# Binder mutations at the surface of a nuclear transport factor 2 family protein

The surface covered by the binder consists of one face of a helix and the neighbouring strands and loops. It belongs to a nuclear transport factor 2 family protein from Betaproteobacteria, possibly a single domain of it, and the binder is a helical miniprotein of 78 residues. All structures and changes in binding described here are computed, and none is measured in the laboratory.

Target sequence: MSTIEAAVDDLLNNRQLTAAEALDRHFGPTFRQRTNGSWDDRAAVLARAIQLRDVVEHATITVLDELAVGDRYAERHLIDLRHRDGTRTVQEVYLFAERDADGRFTRIEETAVVWRD

Starting binder sequence: SERWREPLTAAEAVAFIRALAPLFGLSNAEADYHAAQLREKRGGGSPEALAGMTRAEARREFYRFLRRDKDIDPEDFR

A model of the two together, with the target as the first chain:
Amino acid sequence: MSTIEAAVDDLLNNRQLTAAEALDRHFGPTFRQRTNGSWDDRAAVLARAIQLRDVVEHATITVLDELAVGDRYAERHLIDLRHRDGTRTVQEVYLFAERDADGRFTRIEETAVVWRD
Amino acid sequence: SERWREPLTAAEAVAFIRALAPLFGLSNAEADYHAAQLREKRGGGSPEALAGMTRAEARREFYRFLRRDKDIDPEDFR
């Protein structure tokens, strides 16, 4: 069963996988994601992940809250993003997700608050 | 790194700007608005106006967009 933390780790931190391999591991064939009000299909999510690997040096997730009922999942987490240019950003992310029978994500809807110093 | 100074195609520059947007809480629509502003600035709105930008340039312009459009005073982060 995929977790948000494992998916992010493989997409952004695990350089032994391509972005496509990381996506295939954690995301089903019908996957769609809504981020800050905009939907992206699976191909768009892959394209974004490819570009983010050039921006993000390392991403660390700390789960703050989570709930699960059947295939439905909800999580609040902090994601600490160390950028390749030395910049560091932290976001508080709220998401609702759904998994298929294989435990891969079929849908994520998320929004984030960017933390400030 | 060499990738940060490599010239991007216009499509790649847009894709890179869209990848940056959620890192700062912005939508695809906001990213596209910024890209349109850059096109006007660089080449009168031409679809190819962003061709040749590097990732370093695109990121710098994105930070300027964040500061300009948010009416952000650096002291507000203290």

At the outset, the binder's first helix lies against target Arg48, Gln51, Leu52 and Val55. Its second helix meets target Ser38 and Asp40, and its third forms salt bridges with target Asp54 and Asp85. Each candidate carries mutations in the binder and is compared with the reference, the best design so far, which is initially the starting sequence.

## The first helix and its flanking residues

It seems from the prediction that the candidate with asparagine in place of Ala19 binds less strongly than the reference. Ala19 nestles against target Arg48, Gln51 and Leu52, whereas the mutant cannot be placed on the target with confidence. A larger, polar side chain probably fits this close approach poorly.

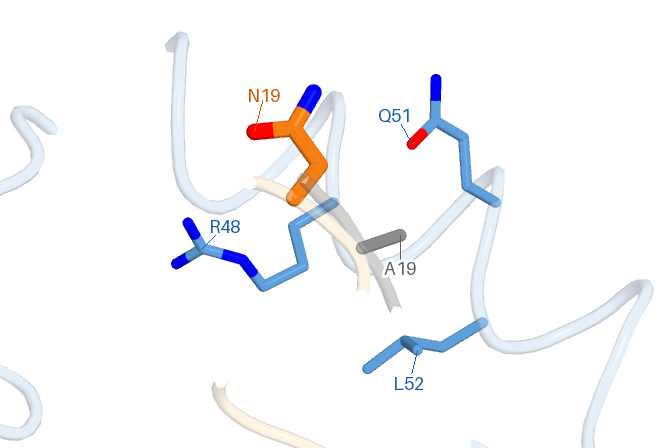
Asparagine in place of Ala19 beside target Arg48, Gln51 and Leu52, with the old side chain gray, the new one orange and target residues blue. Only one of the repeated predictions is pictured each time, with dashes for its possible hydrogen bonds; the text follows the consensus of the predictions, so the two can differ.

The predicted consequence of methionine in place of Leu23 is weakened binding. The leucine rests on target Leu52 and its backbone hydrogen-bonds to target Gln91, but the mutant has no dependable binding mode. Methionine is also hydrophobic, so shape may matter here.

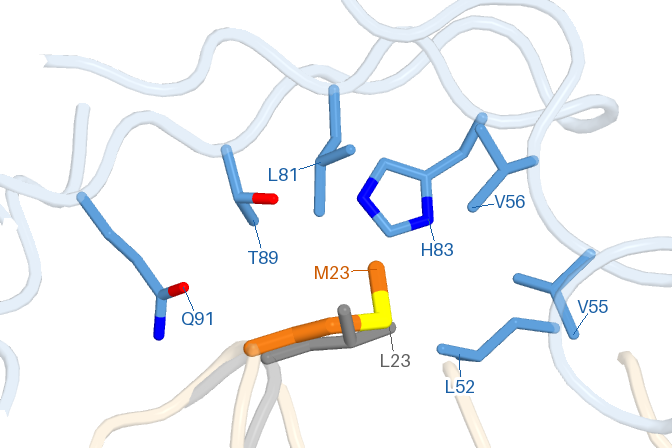
Methionine in place of Leu23 among target Leu52, Val55, Leu81, His83 and Gln91.

With isoleucine in place of Leu23, proline in place of Asn28 and aspartate in place of Glu75, the modelled hold on the target loosens. Its position becomes uncertain. Isoleucine branches closer to the backbone than leucine, and proline cannot reproduce the side-chain hydrogen bonds of Asn28 to target Asp40 and Arg48. Either could be responsible, while Glu75 has no lasting contact to lose.

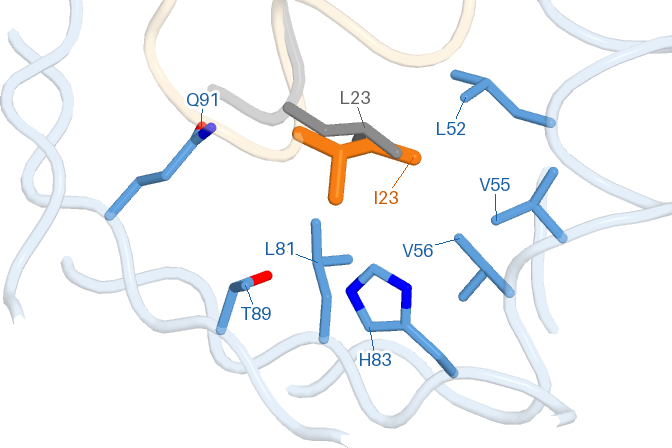
Isoleucine in place of Leu23 near target Leu52, Val55, Leu81 and Gln91.

Consider histidine in place of Arg3, leucine in place of Ala15 and asparagine in place of Phe24. Relative to the reference, predicted affinity is lowered, and no clear arrangement emerges. Histidine is unlikely to maintain the salt bridge of Arg3 with target Asp54. Ala15 only grazes target Gln51, as Phe24 does target His83, Thr89, Gln91 and Val114, but the mutations' effects cannot be separated.

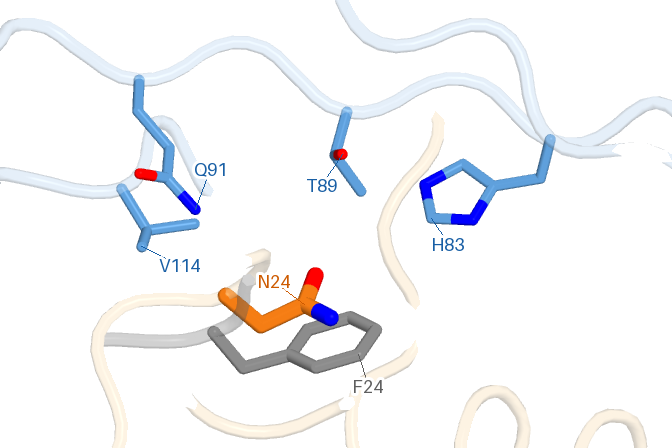
Asparagine in place of Phe24 near target His83, Thr89, Gln91 and Val114.

The candidate with arginine in place of Gly25 and glutamate in place of Ala29 seems, in the model, to bind less strongly. Its placement is unreliable. Gly25 lies in the loop after the first helix, brushing target Asn36, Gln91 and Val114, and Ala29 skims target Ser38. Long, charged side chains may be hard to accommodate there.

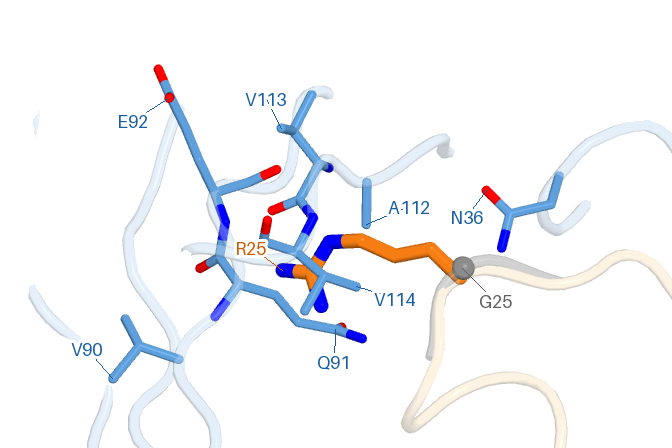
Arginine in place of Gly25, overlaid on the reference pose, near target Asn36, Gln91 and Val114.

## The polar margins and the central helix

Leucine in place of Asn28 and isoleucine in place of Arg59 result in weakened predicted binding, without a well-defined complex. Asn28 hydrogen-bonds to target Asp40 and Arg48, and Arg59 pairs with target Asp85. Hydrocarbon side chains can do neither, which plausibly accounts for the loss.

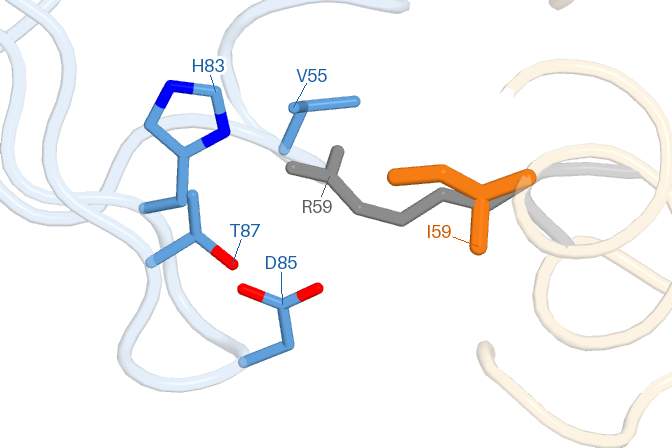
Isoleucine in place of Arg59, overlaid on the reference pose, near target His83, Asp85 and Thr87.

With lysine in place of Ala15 and phenylalanine in place of Leu23, the computed hold loosens. The binder's location is again in doubt. An aromatic ring may be too bulky where leucine meets target Leu52, consistent with a preference for leucine's shape, although the lysine near target Gln51 could contribute.

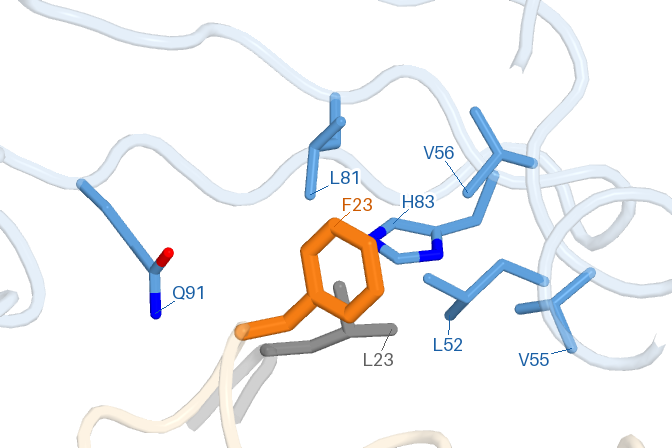
Phenylalanine in place of Leu23 among target Leu52, Val55, Leu81 and His83.

Consider tyrosine in place of Arg18 and threonine in place of Ala19. Predicted affinity is lowered, and the docking is unresolved. Arg18 has only a glancing contact with target Arg48. Threonine, like asparagine earlier, adds bulk and polarity where Ala19 meets the target helix, suggesting limited room, though the tyrosine's share is unknown.

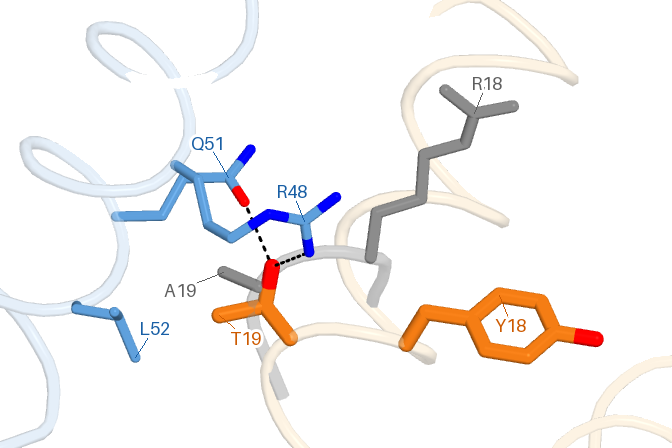
Threonine in place of Ala19 and tyrosine in place of Arg18 beside target Arg48, Gln51 and Leu52.

## The loop against the target strands

It seems that the candidate with isoleucine in place of Phe24, serine in place of Gly25 and threonine in place of Ala29 binds less strongly in the prediction. It finds no settled position. The original residues touch the target only lightly, around Gln91, Asn36 and Ser38, so their contacts offer little explanation.

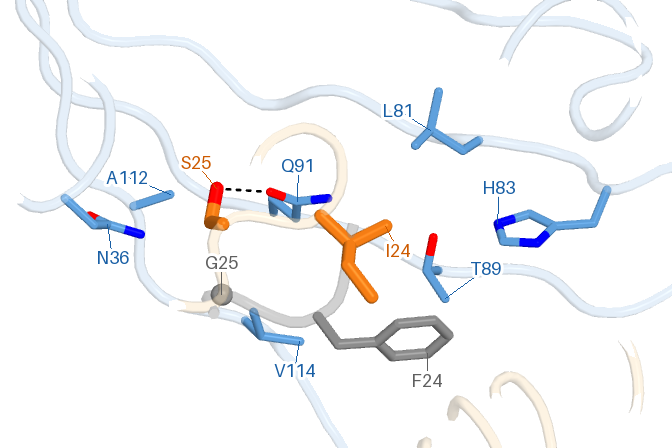
Serine in place of Gly25 and isoleucine in place of Phe24 near target Asn36, Thr89, Gln91 and Val114.

The expected consequence of tyrosine in place of Gly25 is weakened binding, with no trustworthy placement. This mutation stands alone, and it agrees with the arginine and serine candidates. The loop may need glycine's backbone freedom, or its lack of a side chain, to pass target Asn36, Gln91 and Val114.

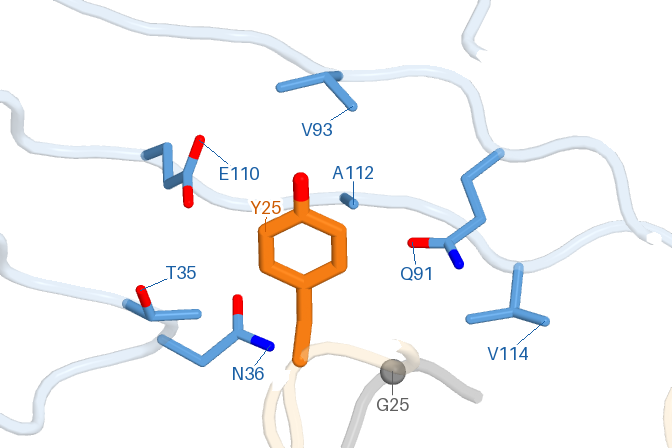
Tyrosine in place of Gly25 near target Asn36, Gln91, Glu110 and Val114.

## The acidic rim and adjoining surfaces

With glutamate in place of Asn28 and tyrosine in place of Arg59, the predicted hold loosens. The complex is poorly defined. Glutamate would bring a negative charge to the position that hydrogen-bonds with target Asp40, and tyrosine lacks the charge that pairs with target Asp85. Either change could be unfavorable.

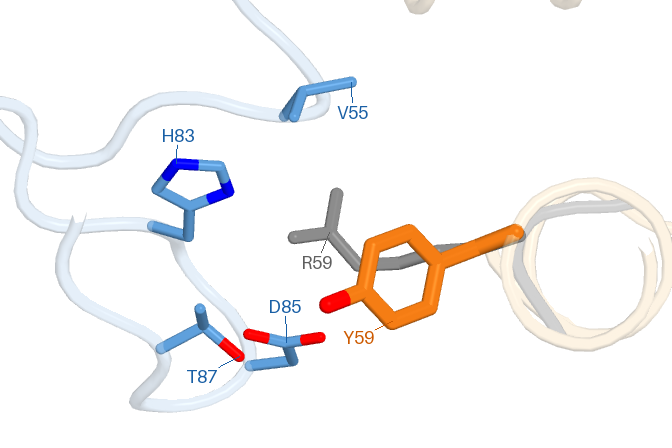
Tyrosine in place of Arg59, overlaid on the reference pose, near target His83, Asp85 and Thr87.

Consider leucine in place of Arg59, valine in place of Tyr63 and lysine in place of Phe77. Modelled affinity is lowered, leaving the binding mode unclear. Tyr63 just reaches target Asp85 and Thr87, and Phe77 makes no persistent contact. Every replacement of Arg59 gives up its salt bridge, a plausible shared cause, but none is tested alone.

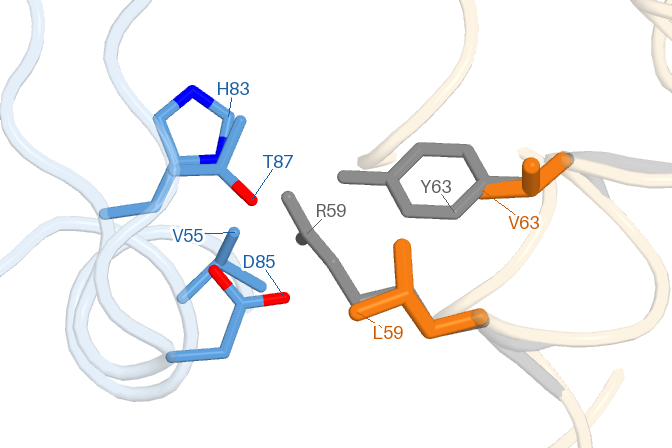
Leucine in place of Arg59 and valine in place of Tyr63, overlaid on the reference pose, near target Asp85 and Thr87.

The candidate with leucine in place of Phe16, phenylalanine in place of Leu26 and glycine in place of Ser27 appears by computation to bind less strongly. It cannot be reliably positioned. Leucine may cover target Val55 less fully than Phe16 does, or the other mutations may disturb the loop that skirts target Asn36 and Ser38.

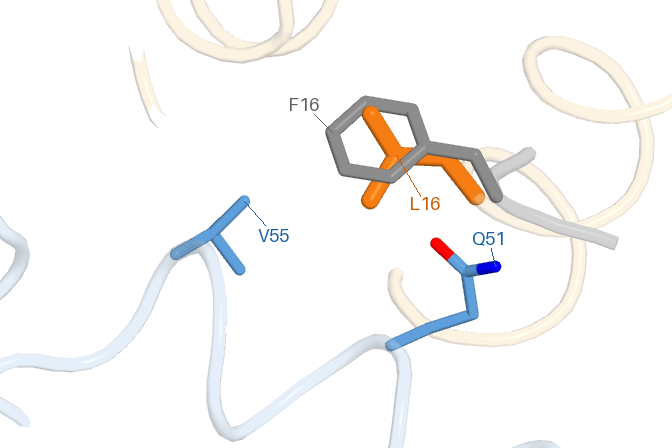
Leucine in place of Phe16 beside target Gln51 and Val55.

Leucine in place of Phe24 leads to weakened predicted binding and an uncertain orientation. The ring's contacts with target His83, Thr89, Gln91 and Val114 are faint and hardly explain this. Since the asparagine and isoleucine candidates also lose ground, the ring may help support the binder's own structure.

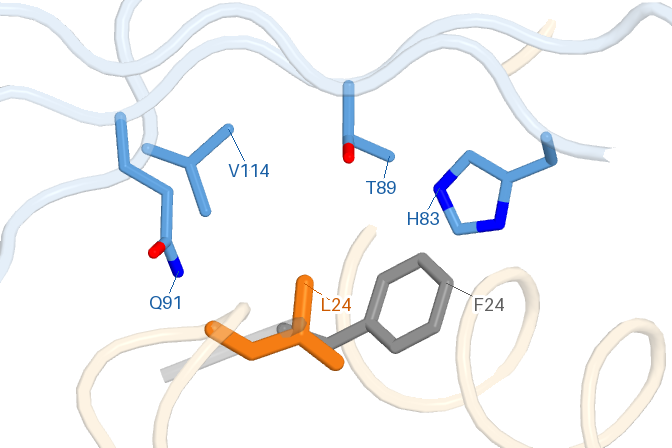
Leucine in place of Phe24 near target His83, Thr89, Gln91 and Val114.

With leucine in place of Asn28, isoleucine in place of Arg55 and leucine in place of Phe77, the expected hold loosens. No convincing arrangement is found. The side-chain hydrogen bonds of Asn28 and the salt bridge from Arg55 to target Asp54 are no longer possible, which may matter more than the change at Phe77. The starting sequence remains the reference.

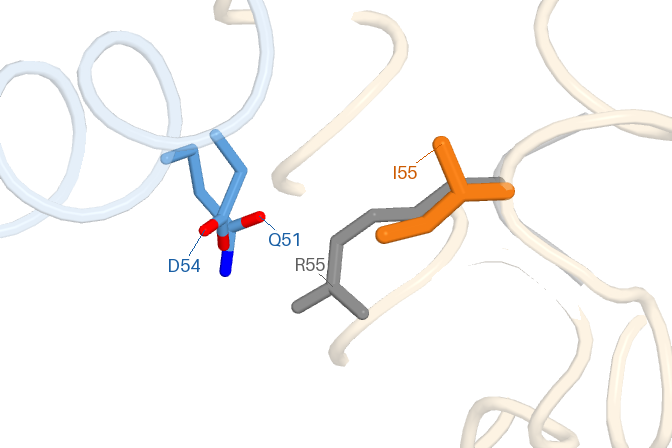
Isoleucine in place of Arg55, overlaid on the reference pose, beside target Gln51 and Asp54.

## The second and third helices

Consider glutamate in place of Arg64. Relative to the reference, predicted affinity is greatly raised. Neither residue makes sustained contact with the target, so the effect appears indirect. Binder Phe24 and Phe77 now rest on target Thr89, and Phe77 forms a backbone-to-backbone hydrogen bond with target Arg88, while binder Asn28 loses its backbone bond to target Ser38. Reversing a charge in the arginine-rich third helix may stabilize the binder or ease its approach to target Arg88, but the contacts do not establish the cause. This candidate becomes the reference.

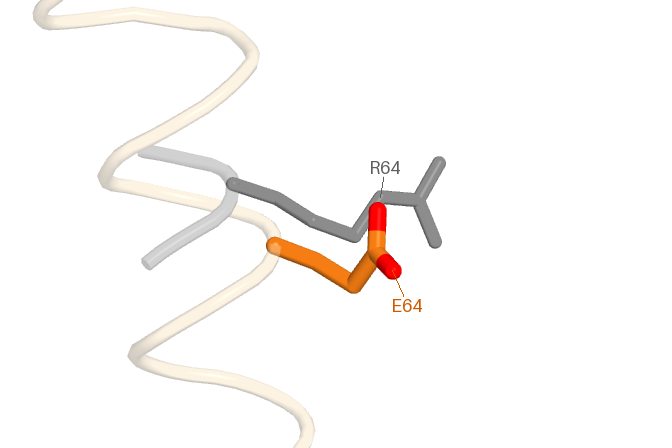
Glutamate in place of Arg64, with no target residue near enough to be drawn.

It seems that the candidate with serine in place of Asn28 and aspartate in place of Ala29 binds more strongly in the model than this new reference. Serine keeps the hydrogen bond to target Asp40 but gives up the bond to target Arg48 and the packing against target Ser38. Asp29 engages Ser38 through both backbone and side chain, where alanine scarcely reached it.

Elsewhere, binder Ala15 settles against target Ala47, binder Ala19 against target Gln51, and the backbone of binder Gly25 bonds to target Asn36. Short polar groups probably suit this edge, although neither mutation can be credited individually. Both are carried forward.

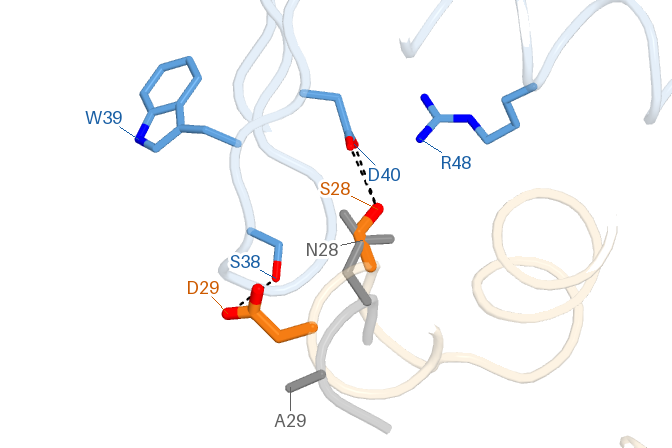
Serine in place of Asn28 and aspartate in place of Ala29 beside target Ser38, Asp40 and Arg48.

## Along the target helix

The predicted consequence of aspartate in place of Ala15, tyrosine in place of Pro22 and glycine in place of Asp71 is strengthened binding. Tyr22 retains proline's backbone hydrogen bond to target Gln91 and adds packing against target Arg48 and Leu52, surfaces suited to a broad aromatic ring. Asp15 lies against target Ala47 as alanine did, and position 71 stays clear of the target.

Binder Leu23 gains contact with target Val55 and Leu81 and a backbone bond to target Thr89, while binder Leu26 loses a backbone bond to target Asn36. The contacts point to tyrosine as a likely contributor, but it is not tested alone. All three mutations enter the reference.

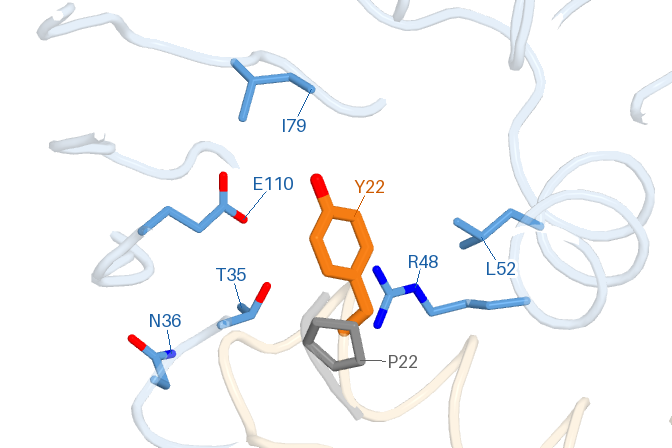
Tyrosine in place of Pro22 near target Asn36, Arg48, Leu52 and Ile79.

With methionine in place of Trp4, aspartate in place of Glu30 and leucine in place of Met53, the predicted hold loosens sharply. The binder no longer has a credible position. Trp4 covers target Val55, and a flexible methionine may substitute poorly for its ring. The other residues have no regular target contact but could affect the fold. The reference is kept.

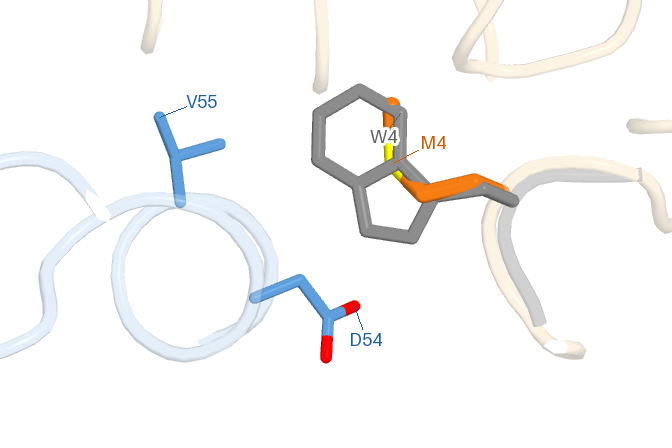
Methionine in place of Trp4, overlaid on the reference pose, beside target Asp54 and Val55.

## What the target favors

The best design carries Asp15, Tyr22, Ser28, Asp29, Glu64 and Gly71. Its interface is modelled with confidence, and it is predicted to bind far more strongly than the starting design.

Final binder sequence: SERWREPLTAAEAVDFIRALAYLFGLSSDEADYHAAQLREKRGGGSPEALAGMTRAEARREFYEFLRRDKGIDPEDFR

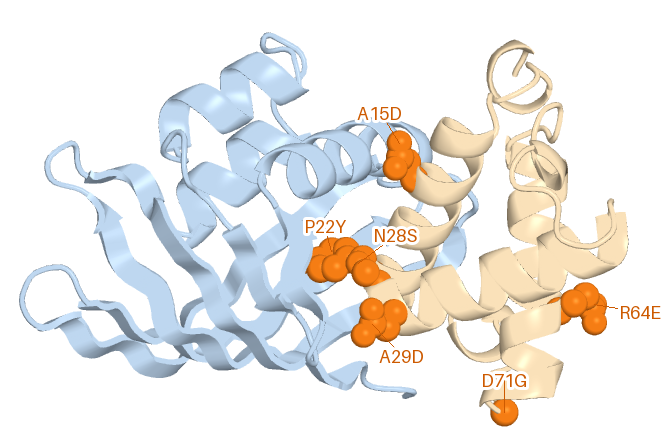
The final complex, with the target pale blue, the binder pale orange and side chains that differ from the start shown as orange spheres.

The predictions favor a hydrophobic centre over target Leu52, Val55, Val56, Leu81 and His83. Binder Leu23 contacts this whole patch, flanked by Trp4, Phe16 and Leu20 on target Val55 and by Tyr22 on target Arg48 and Leu52. Binder position 19 appears to need a small side chain and position 25 a glycine. Binder Phe24 and Phe77 cover target Thr89, and backbone hydrogen bonds reach target Asn36, Arg88, Thr89 and Gln91.

At the margins, the predictions favor short polar side chains at binder positions 28 and 29, facing target Asp40 and Ser38. They also favor keeping binder Arg3 and Arg55 opposite target Asp54, and binder Arg59 opposite target Asp85, although these residues are only tested in combinations. Away from the contact surface, glutamate is preferred to arginine at binder position 64.

The clearest changes to avoid are enlarging Ala19 or Gly25 and replacing Leu23 or Phe24, even with another hydrophobic residue. With less certainty, the predictions also discourage removing Trp4 or trading the polar contacts at the margins for hydrocarbon side chains.